Engineer: The target is lipoate-protein ligase LplJ from Bacteroidales, possibly a single domain of it: MVSILNDSTDAYFNLAAEEYLLRSFGQDVFMLWQNEPSVVIGKHQNVWAEINPAFIQERDIKVVRRFSGGGAVYHDLGNLNFTFIESSRNADFDKYTSLMVDLLAEVGVPAEADSRRGLTVQGLKISGSAQCIHRGKCMYHATLLYKTNLQMLASALQGDLSDSSEWGVERRAAYVHSVRSPVTNITHYLPSALQLQDFKNIIISFLLKKKIVEGEYQFSPYDLQAINQLKEEKYATTQWNFQATAPK

The starting nanobody, numbered sequentially along its chain, is: QVQLVETGGGLVQAGGSLRLSCAASGRTFSRYNMAWFRQAPGTEREFVALISIDGRTYYADSVKGRFVISRDNDKNMAYLQMNSLKSEDTAIYYCGAISPRFRDLRGNSKAYAYWGQGTQVTVSS

Predicted starting complex, target first:
Amino acid sequence: MVSILNDSTDAYFNLAAEEYLLRSFGQDVFMLWQNEPSVVIGKHQNVWAEINPAFIQERDIKVVRRFSGGGAVYHDLGNLNFTFIESSRNADFDKYTSLMVDLLAEVGVPAEADSRRGLTVQGLKISGSAQCIHRGKCMYHATLLYKTNLQMLASALQGDLSDSSEWGVERRAAYVHSVRSPVTNITHYLPSALQLQDFKNIIISFLLKKKIVEGEYQFSPYDLQAINQLKEEKYATTQWNFQATAPK
Amino acid sequence: QVQLVETGGGLVQAGGSLRLSCAASGRTFSRYNMAWFRQAPGTEREFVALISIDGRTYYADSVKGRFVISRDNDKNMAYLQMNSLKSEDTAIYYCGAISPRFRDLRGNSKAYAYWGQGTQVTVSS
């Protein structure tokens, strides 16, 4: 697959880019990306059960709803995000988890898969993932807590439990809720100091060595126009980000 | 963080007028759109009015033409002038603050960052 080293840190653009790559790009792709401070919620989540509105507004944290389901995550420039898009016939979600375990082992981090498509070190979560299948294509995407501001993470993801569905079974059953886990950063377990850029280079070299990626692709002017249109029409809108659709 | 305190509530006869004030303390009042909600017993908070940081105003249909929202950024104050009051205007009135980037969510009380404690308005017939 081709690799995209996406240097955008705009969560609205980056989530639009994922949908564009899934639905319109046509090639198998790996994308490496980061966001400035953001909360990314799953397609079917009630945002008000997941976030602290005061904290989000005080810190100018973006809220964006992704195309895939699952729970809420916090991103900042200390997270490293990656996305795999390929034919669903060849997709194996356990292979991506195993690939990440192998990668982290190469840098001396003893990660293990957990039962919720995440990675842990000594029982503390360092990664979460989500996936979806759309028209014969599979998207697997994940975030790594490399040097994430864990206090910002904890404060941003404090939802309004007084109005949440935890008092009402029907409301709770209608929307997907996050399962909170204790978290840590990958840098805490590195045997020697490693800058984030060097860690990115290790990821790309690892994927090249495994023959998973073949070369770098840069977004064309056409790609950028399509992504920006999707951002403006969907991913930057309050309608998409704040109005949930319950899973059927 | 912002703290909000409402004043000016009380008892008023139908057809009368009342002016509510919302004093904001703390950091940057001028960074927030200011709104009034109201809540009668046994109901959800309902949107009344919003004034944006640029002075643009929005009103619930039930109060258009009778209520006027305003703000004074130098004094960190928001105001609700309520004219031609009706018995159905009886409620606890709450001042709320919301980021301008969430203006489209102005009717959703869950989107608001800060609330005051409320002030009672009672309209007697």

Analyst: All structures and binding effects here, however plausible, are computed predictions and not measurements.

Engineer: The first round is D104Y+A111L+A113G, in the binder's CDR3. What happens?

Analyst: The modelled interaction gets much weaker, so we keep the starting design. There, D104 rests against target T238, A111 touches target W48 and hydrogen-bonds through its backbone to target Q57, and A113 lies against target A54 and Q57. The variant has no reliable pose. Leucine may crowd its site and glycine may loosen the loop, but the three substitutions' effects can't be separated.

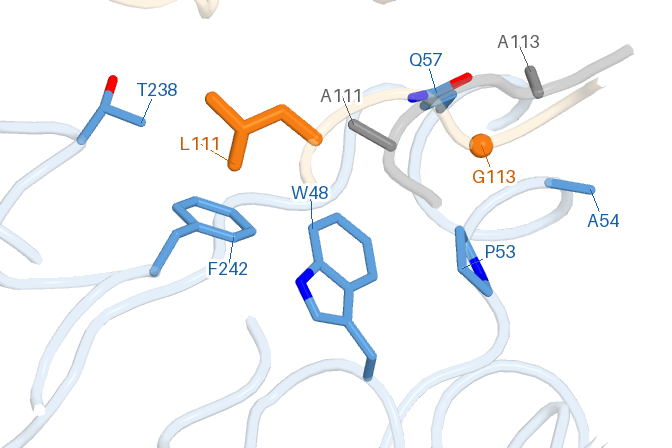
A111L and A113G near target W48, A54 and Q57, with old side chains gray, new ones orange and target residues blue. In every panel, a dashed line is a polar contact in that particular model; a bond that most other predictions lack is treated as absent in the text.

Engineer: What about L105R, also in CDR3?

Analyst: It is expected to hurt badly and is dropped. L105 nestles against target W48, T238 and F242, a largely nonpolar patch suited to leucine. With arginine, the model finds no convincing placement for the binder, plausibly because a charge is costly to bury there.

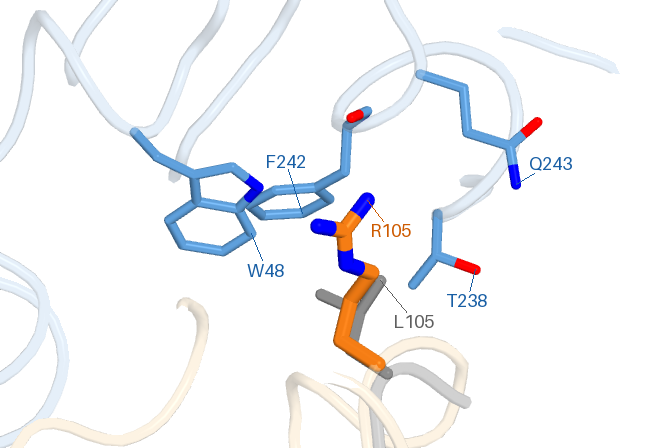
L105R laid onto the earlier design's pose, beside target W48, T238 and F242.

Engineer: How does R101W fare, in the same loop?

Analyst: It ranks far worse, and arginine stays. R101 hydrogen-bonds to the backbone of target I56 and I61 and lies against target D60. Tryptophan loses those bonds and only grazes D60. Backbone carbonyls and an acidic residue probably suit a flexible, positive side chain better than a rigid ring.

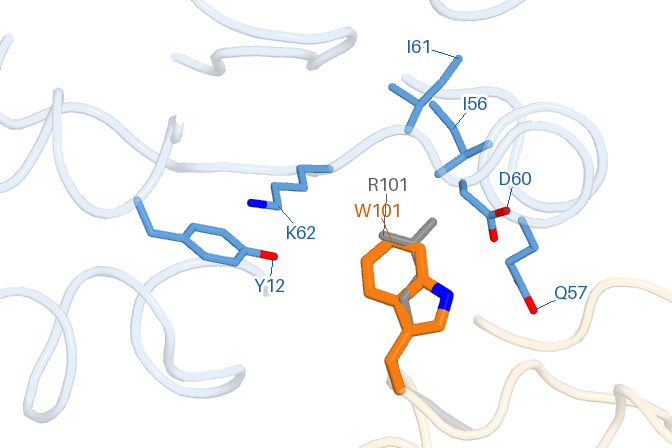
R101W near target I56, D60 and I61.

Engineer: And Y32W, in CDR1?

Analyst: That is expected to help, and the variant becomes the working design. Tyrosine only brushes target Q57 and E58, whereas tryptophan packs against both, its broader ring presumably closing a gap. Elsewhere, binder R101 gains a salt bridge to target D60, which may contribute.

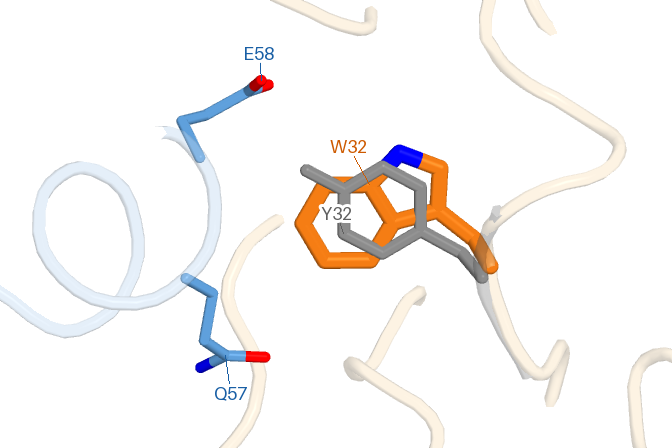
Y32W beside target Q57 and E58.

Engineer: What does D104E do in CDR3?

Analyst: The binder is more likely to bind, by the model, so E104 joins W32 in the working design. Both aspartate and glutamate hydrogen-bond to target T238 and rest against it, so the contacts don't explain the gain. The extra methylene might let the acid reach the threonine with less strain.

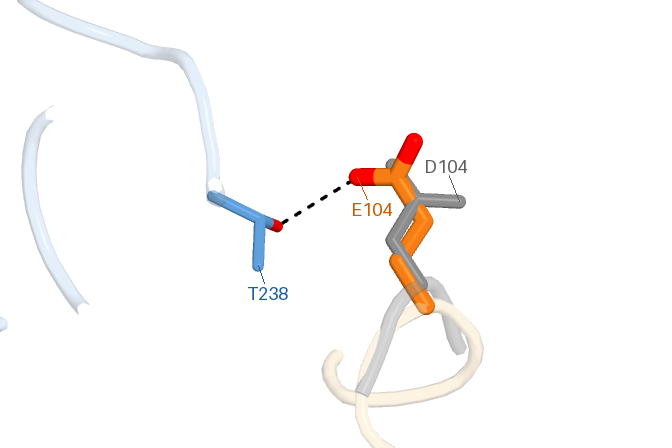
D104E beside target T238.

Engineer: Next is W32N+R101I+A113K, spanning CDR1 and CDR3.

Analyst: This ranks much worse and is set aside. In the working design, W32 covers target Q57 and E58, R101 bonds to the backbone of target I56 and I61, and A113 touches target A54. The variant has no trustworthy pose. Losing the ring, losing the hydrogen-bond donor or putting a long lysine in alanine's place could each be responsible.

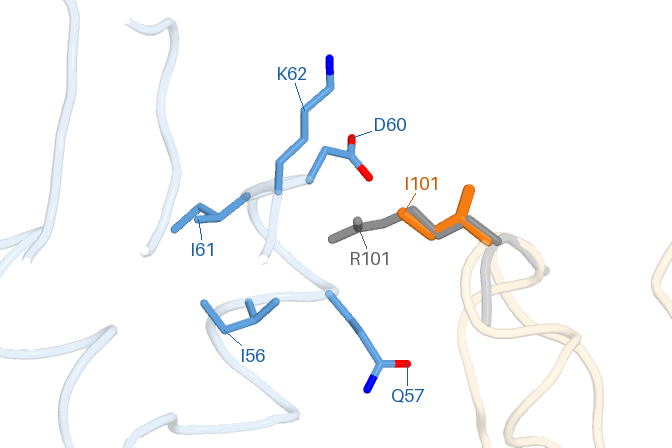
R101I laid onto the earlier design's pose, near target I56, D60 and I61.

Engineer: What happens with R101K?

Analyst: The modelled interaction is essentially unchanged, and the working design keeps arginine. Lysine gives up the hydrogen bonds to the target's I56 and I61 backbone but forms a salt bridge with its D60. Set beside the tryptophan result, this suggests that a positive charge on a flexible chain matters more than arginine's particular bonds.

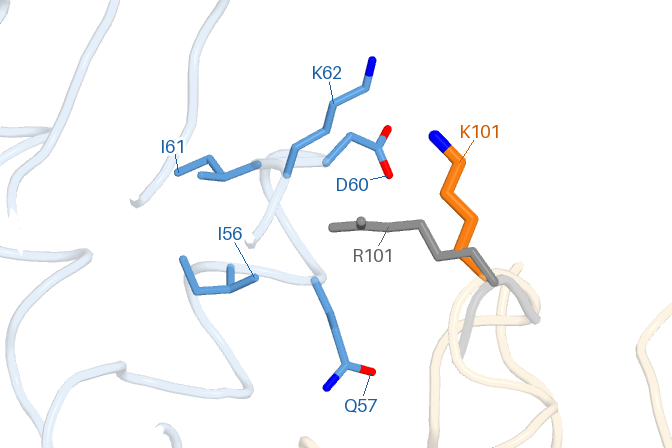
R101K near target I56, D60 and I61.

Engineer: How about A113E, in CDR3?

Analyst: By the model, the binder is far less likely to bind, so alanine remains. Its methyl group sits against A54 in a target helix, and with glutamate no dependable pose emerges. I would infer that there is little room here, and the nearby target E58 may also repel another acid.

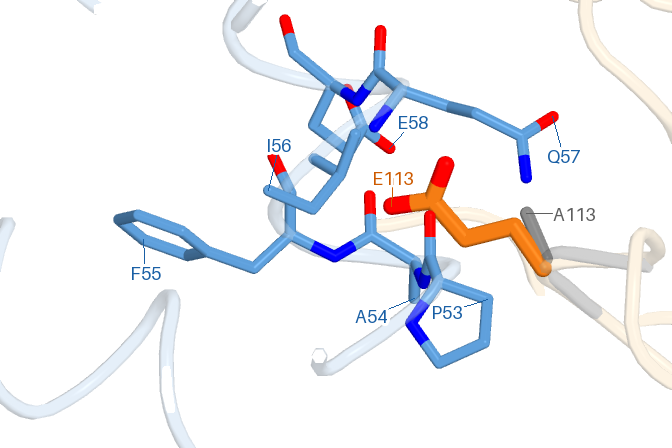
A113E laid onto the earlier design's pose, near target A54, Q57 and E58.

Engineer: What comes of Y58D, in the binder's CDR2?

Analyst: It ranks about level and is not carried forward. Neither tyrosine nor aspartate makes a lasting contact with the target, which probably explains why such a different side chain matters so little.

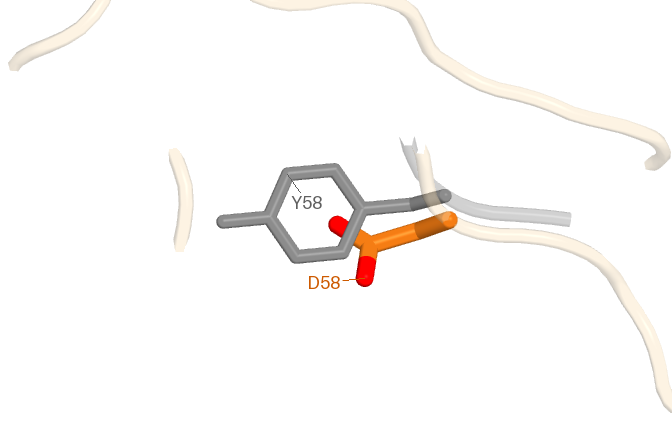
Y58D, with no target residue close enough to be drawn.

Engineer: Take S99T+R101K+N108H, all in CDR3.

Analyst: Together they are expected neither to help nor to hurt, so the working design stands. T99 keeps serine's packing and backbone hydrogen bond with target Q57 and adds a further hydrogen bond to it. K101 again trades bonds to the target backbone for a salt bridge with D60. N108 only skims target W48, while H108 hydrogen-bonds to target Q243. New polar contacts need not bring a net gain, perhaps because they replace bonds to water.

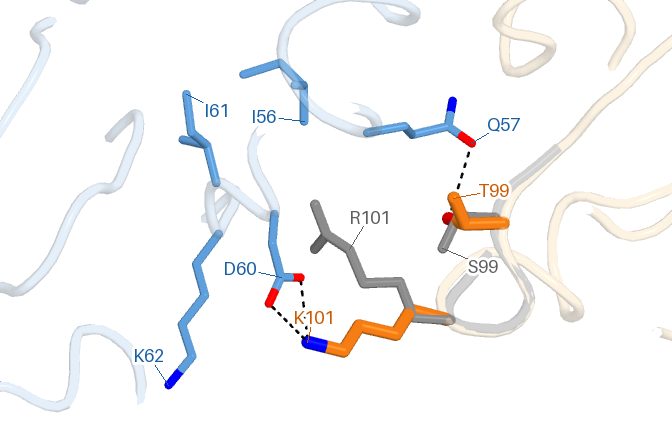
R101K and S99T near target I56, Q57, D60 and I61.

Engineer: And S99T by itself?

Analyst: The ranking hardly moves, and serine stays. Both residues lie against target Q57 and hydrogen-bond to it through the backbone, without the previous round's additional bond. Threonine's methyl group appears to fit while adding little.

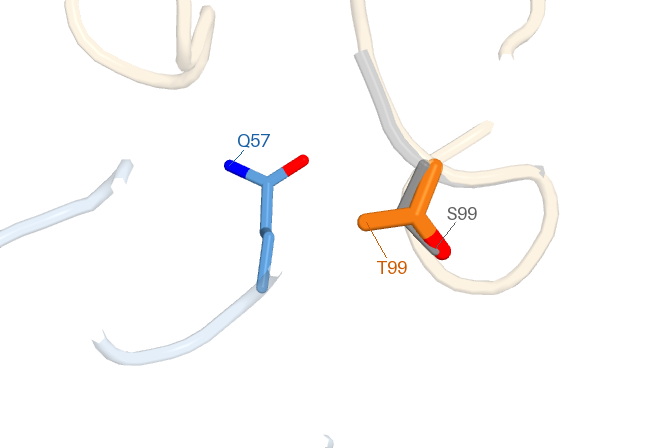
S99T beside target Q57.

Engineer: What about T57A+S99T+F102W, across the binder's CDR2 and CDR3?

Analyst: The modelled interaction gets stronger, and all three enter the working design. Binder position 57 has no stable target contact before or after, and T99 keeps serine's contacts. F102 packs against target Q57 and F242, while W102 also reaches target W48 and I56. A larger ring filling this mostly hydrophobic site is the likeliest explanation, since S99T alone is neutral. Still, F102W is not isolated from its companions, so the credit is uncertain.

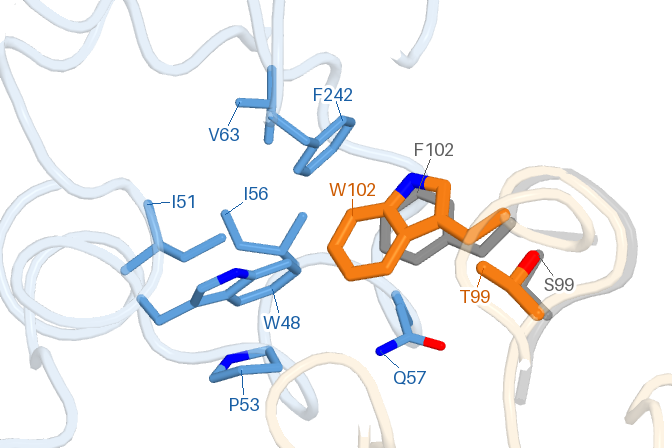
F102W and S99T near target W48, I56, Q57 and F242.

Engineer: How does R101L+Y112G+Y114L do, within CDR3?

Analyst: It is expected to hurt greatly and is discarded. In the current working design, R101 forms a salt bridge with target D60, Y112 lightly touches target P53 and Q57, and Y114 lies against target A54 and E58, hydrogen-bonding to the latter. The model cannot place the variant with confidence. Leucines can supply neither the charge nor the hydroxyl, and glycine may destabilize the loop, but their shares of the loss are unknown.

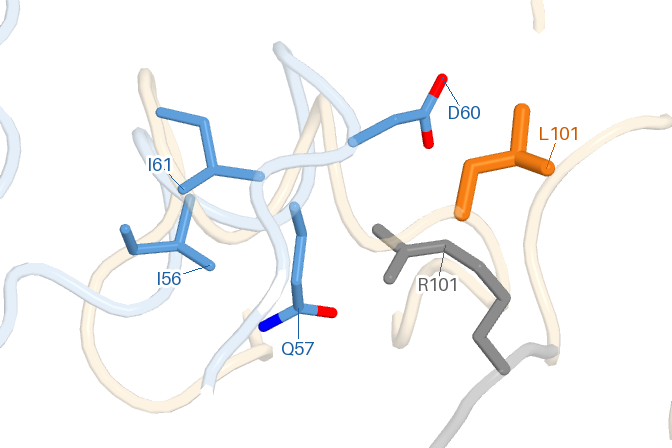
R101L laid onto the earlier design's pose, near target I56, D60 and I61.

Engineer: What does A111V do in that loop?

Analyst: It ranks far worse, so alanine is retained. Valine keeps both the contact with target W48 and the backbone hydrogen bond to target Q57, but the surroundings shift. Binder R101 loses its packing on target D60 and moves against target K62, a like charge. Binder K110 stops packing against W48, and binder Y114 against target E58, although binder W102 picks up target P53. The branched side chain seems to nudge the loop out of position, which would also fit the poor first round containing A111L.

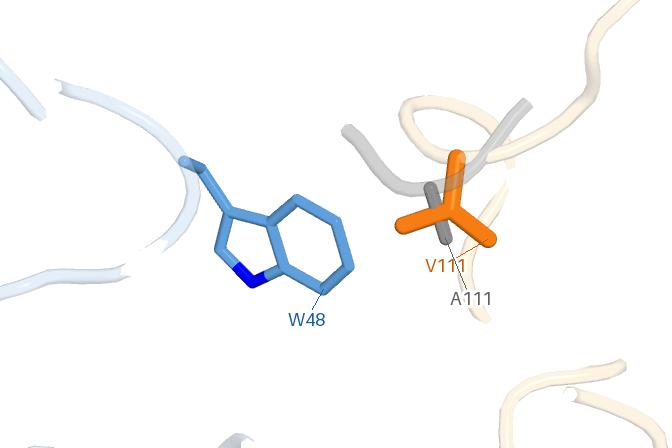
A111V beside target W48.

Engineer: And R101K+L105F+K110L, also in CDR3?

Analyst: The modelled interaction weakens sharply, and the working design is unchanged. K101 preserves the salt bridge to target D60, and F105 touches target W48, T238 and F242, as leucine does. L110 stays against W48 and reaches target W167, but loses lysine's salt bridge to target D163. Binder W102 also gains a contact with target I51. Since R101K alone is neutral in an earlier design, I suspect the lost salt bridge or the bulk of phenylalanine, though neither is isolated.

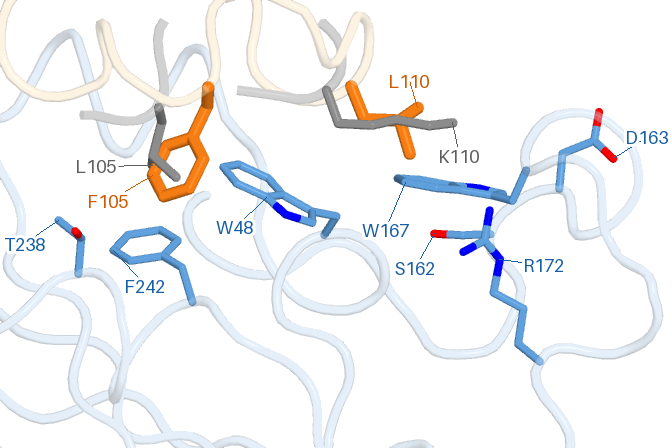
L105F and K110L near target W48, D163, W167, T238 and F242.

Engineer: Which design comes out best overall?

Analyst: The one carrying Y32W+T57A+S99T+F102W+D104E. It ranks far better than the start, and its interface is predicted with confidence. Its sequence is: QVQLVETGGGLVQAGGSLRLSCAASGRTFSRWNMAWFRQAPGTEREFVALISIDGRAYYADSVKGRFVISRDNDKNMAYLQMNSLKSEDTAIYYCGAITPRWRELRGNSKAYAYWGQGTQVTVSS

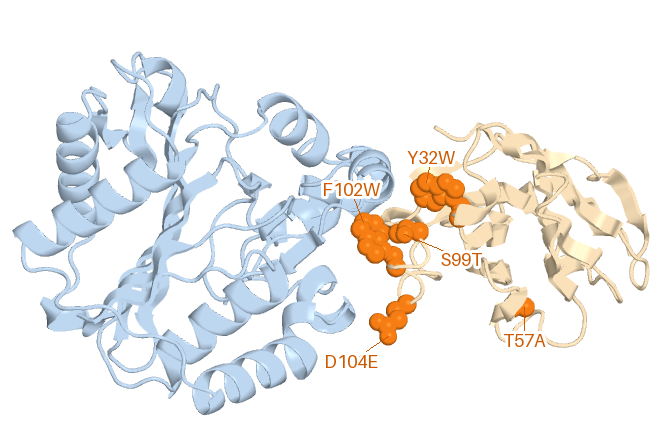
The whole final complex, with the target pale blue, the binder pale orange and side chains that differ from the start shown as orange spheres.

Engineer: So what does this target want from a binder?

Analyst: The predictions favor a CDR3 fitted closely around the target's A54 to E58 helical stretch and its W48 and F242 patch. On the binder, they favor tryptophan at 32 against target Q57 and E58, leucine at 105 on the hydrophobic patch, and probably tryptophan at 102 beside it. Position 101 suits arginine or lysine facing target D60, and 104 suits glutamate at target T238. Serine or threonine serves at 99, where the backbone bonds to target Q57. Binder K110 and Y114 make polar contacts with target D163 and E58 that look worth keeping, though they are only replaced in combinations.

The predictions also favor keeping alanine at binder positions 111 and 113, where even valine at the first or glutamate at the second is very costly. They argue against arginine at 105 and against losing the positive charge at 101. Added bulk looks useful where it reaches uncovered target surface, and risky where a small residue already fits closely.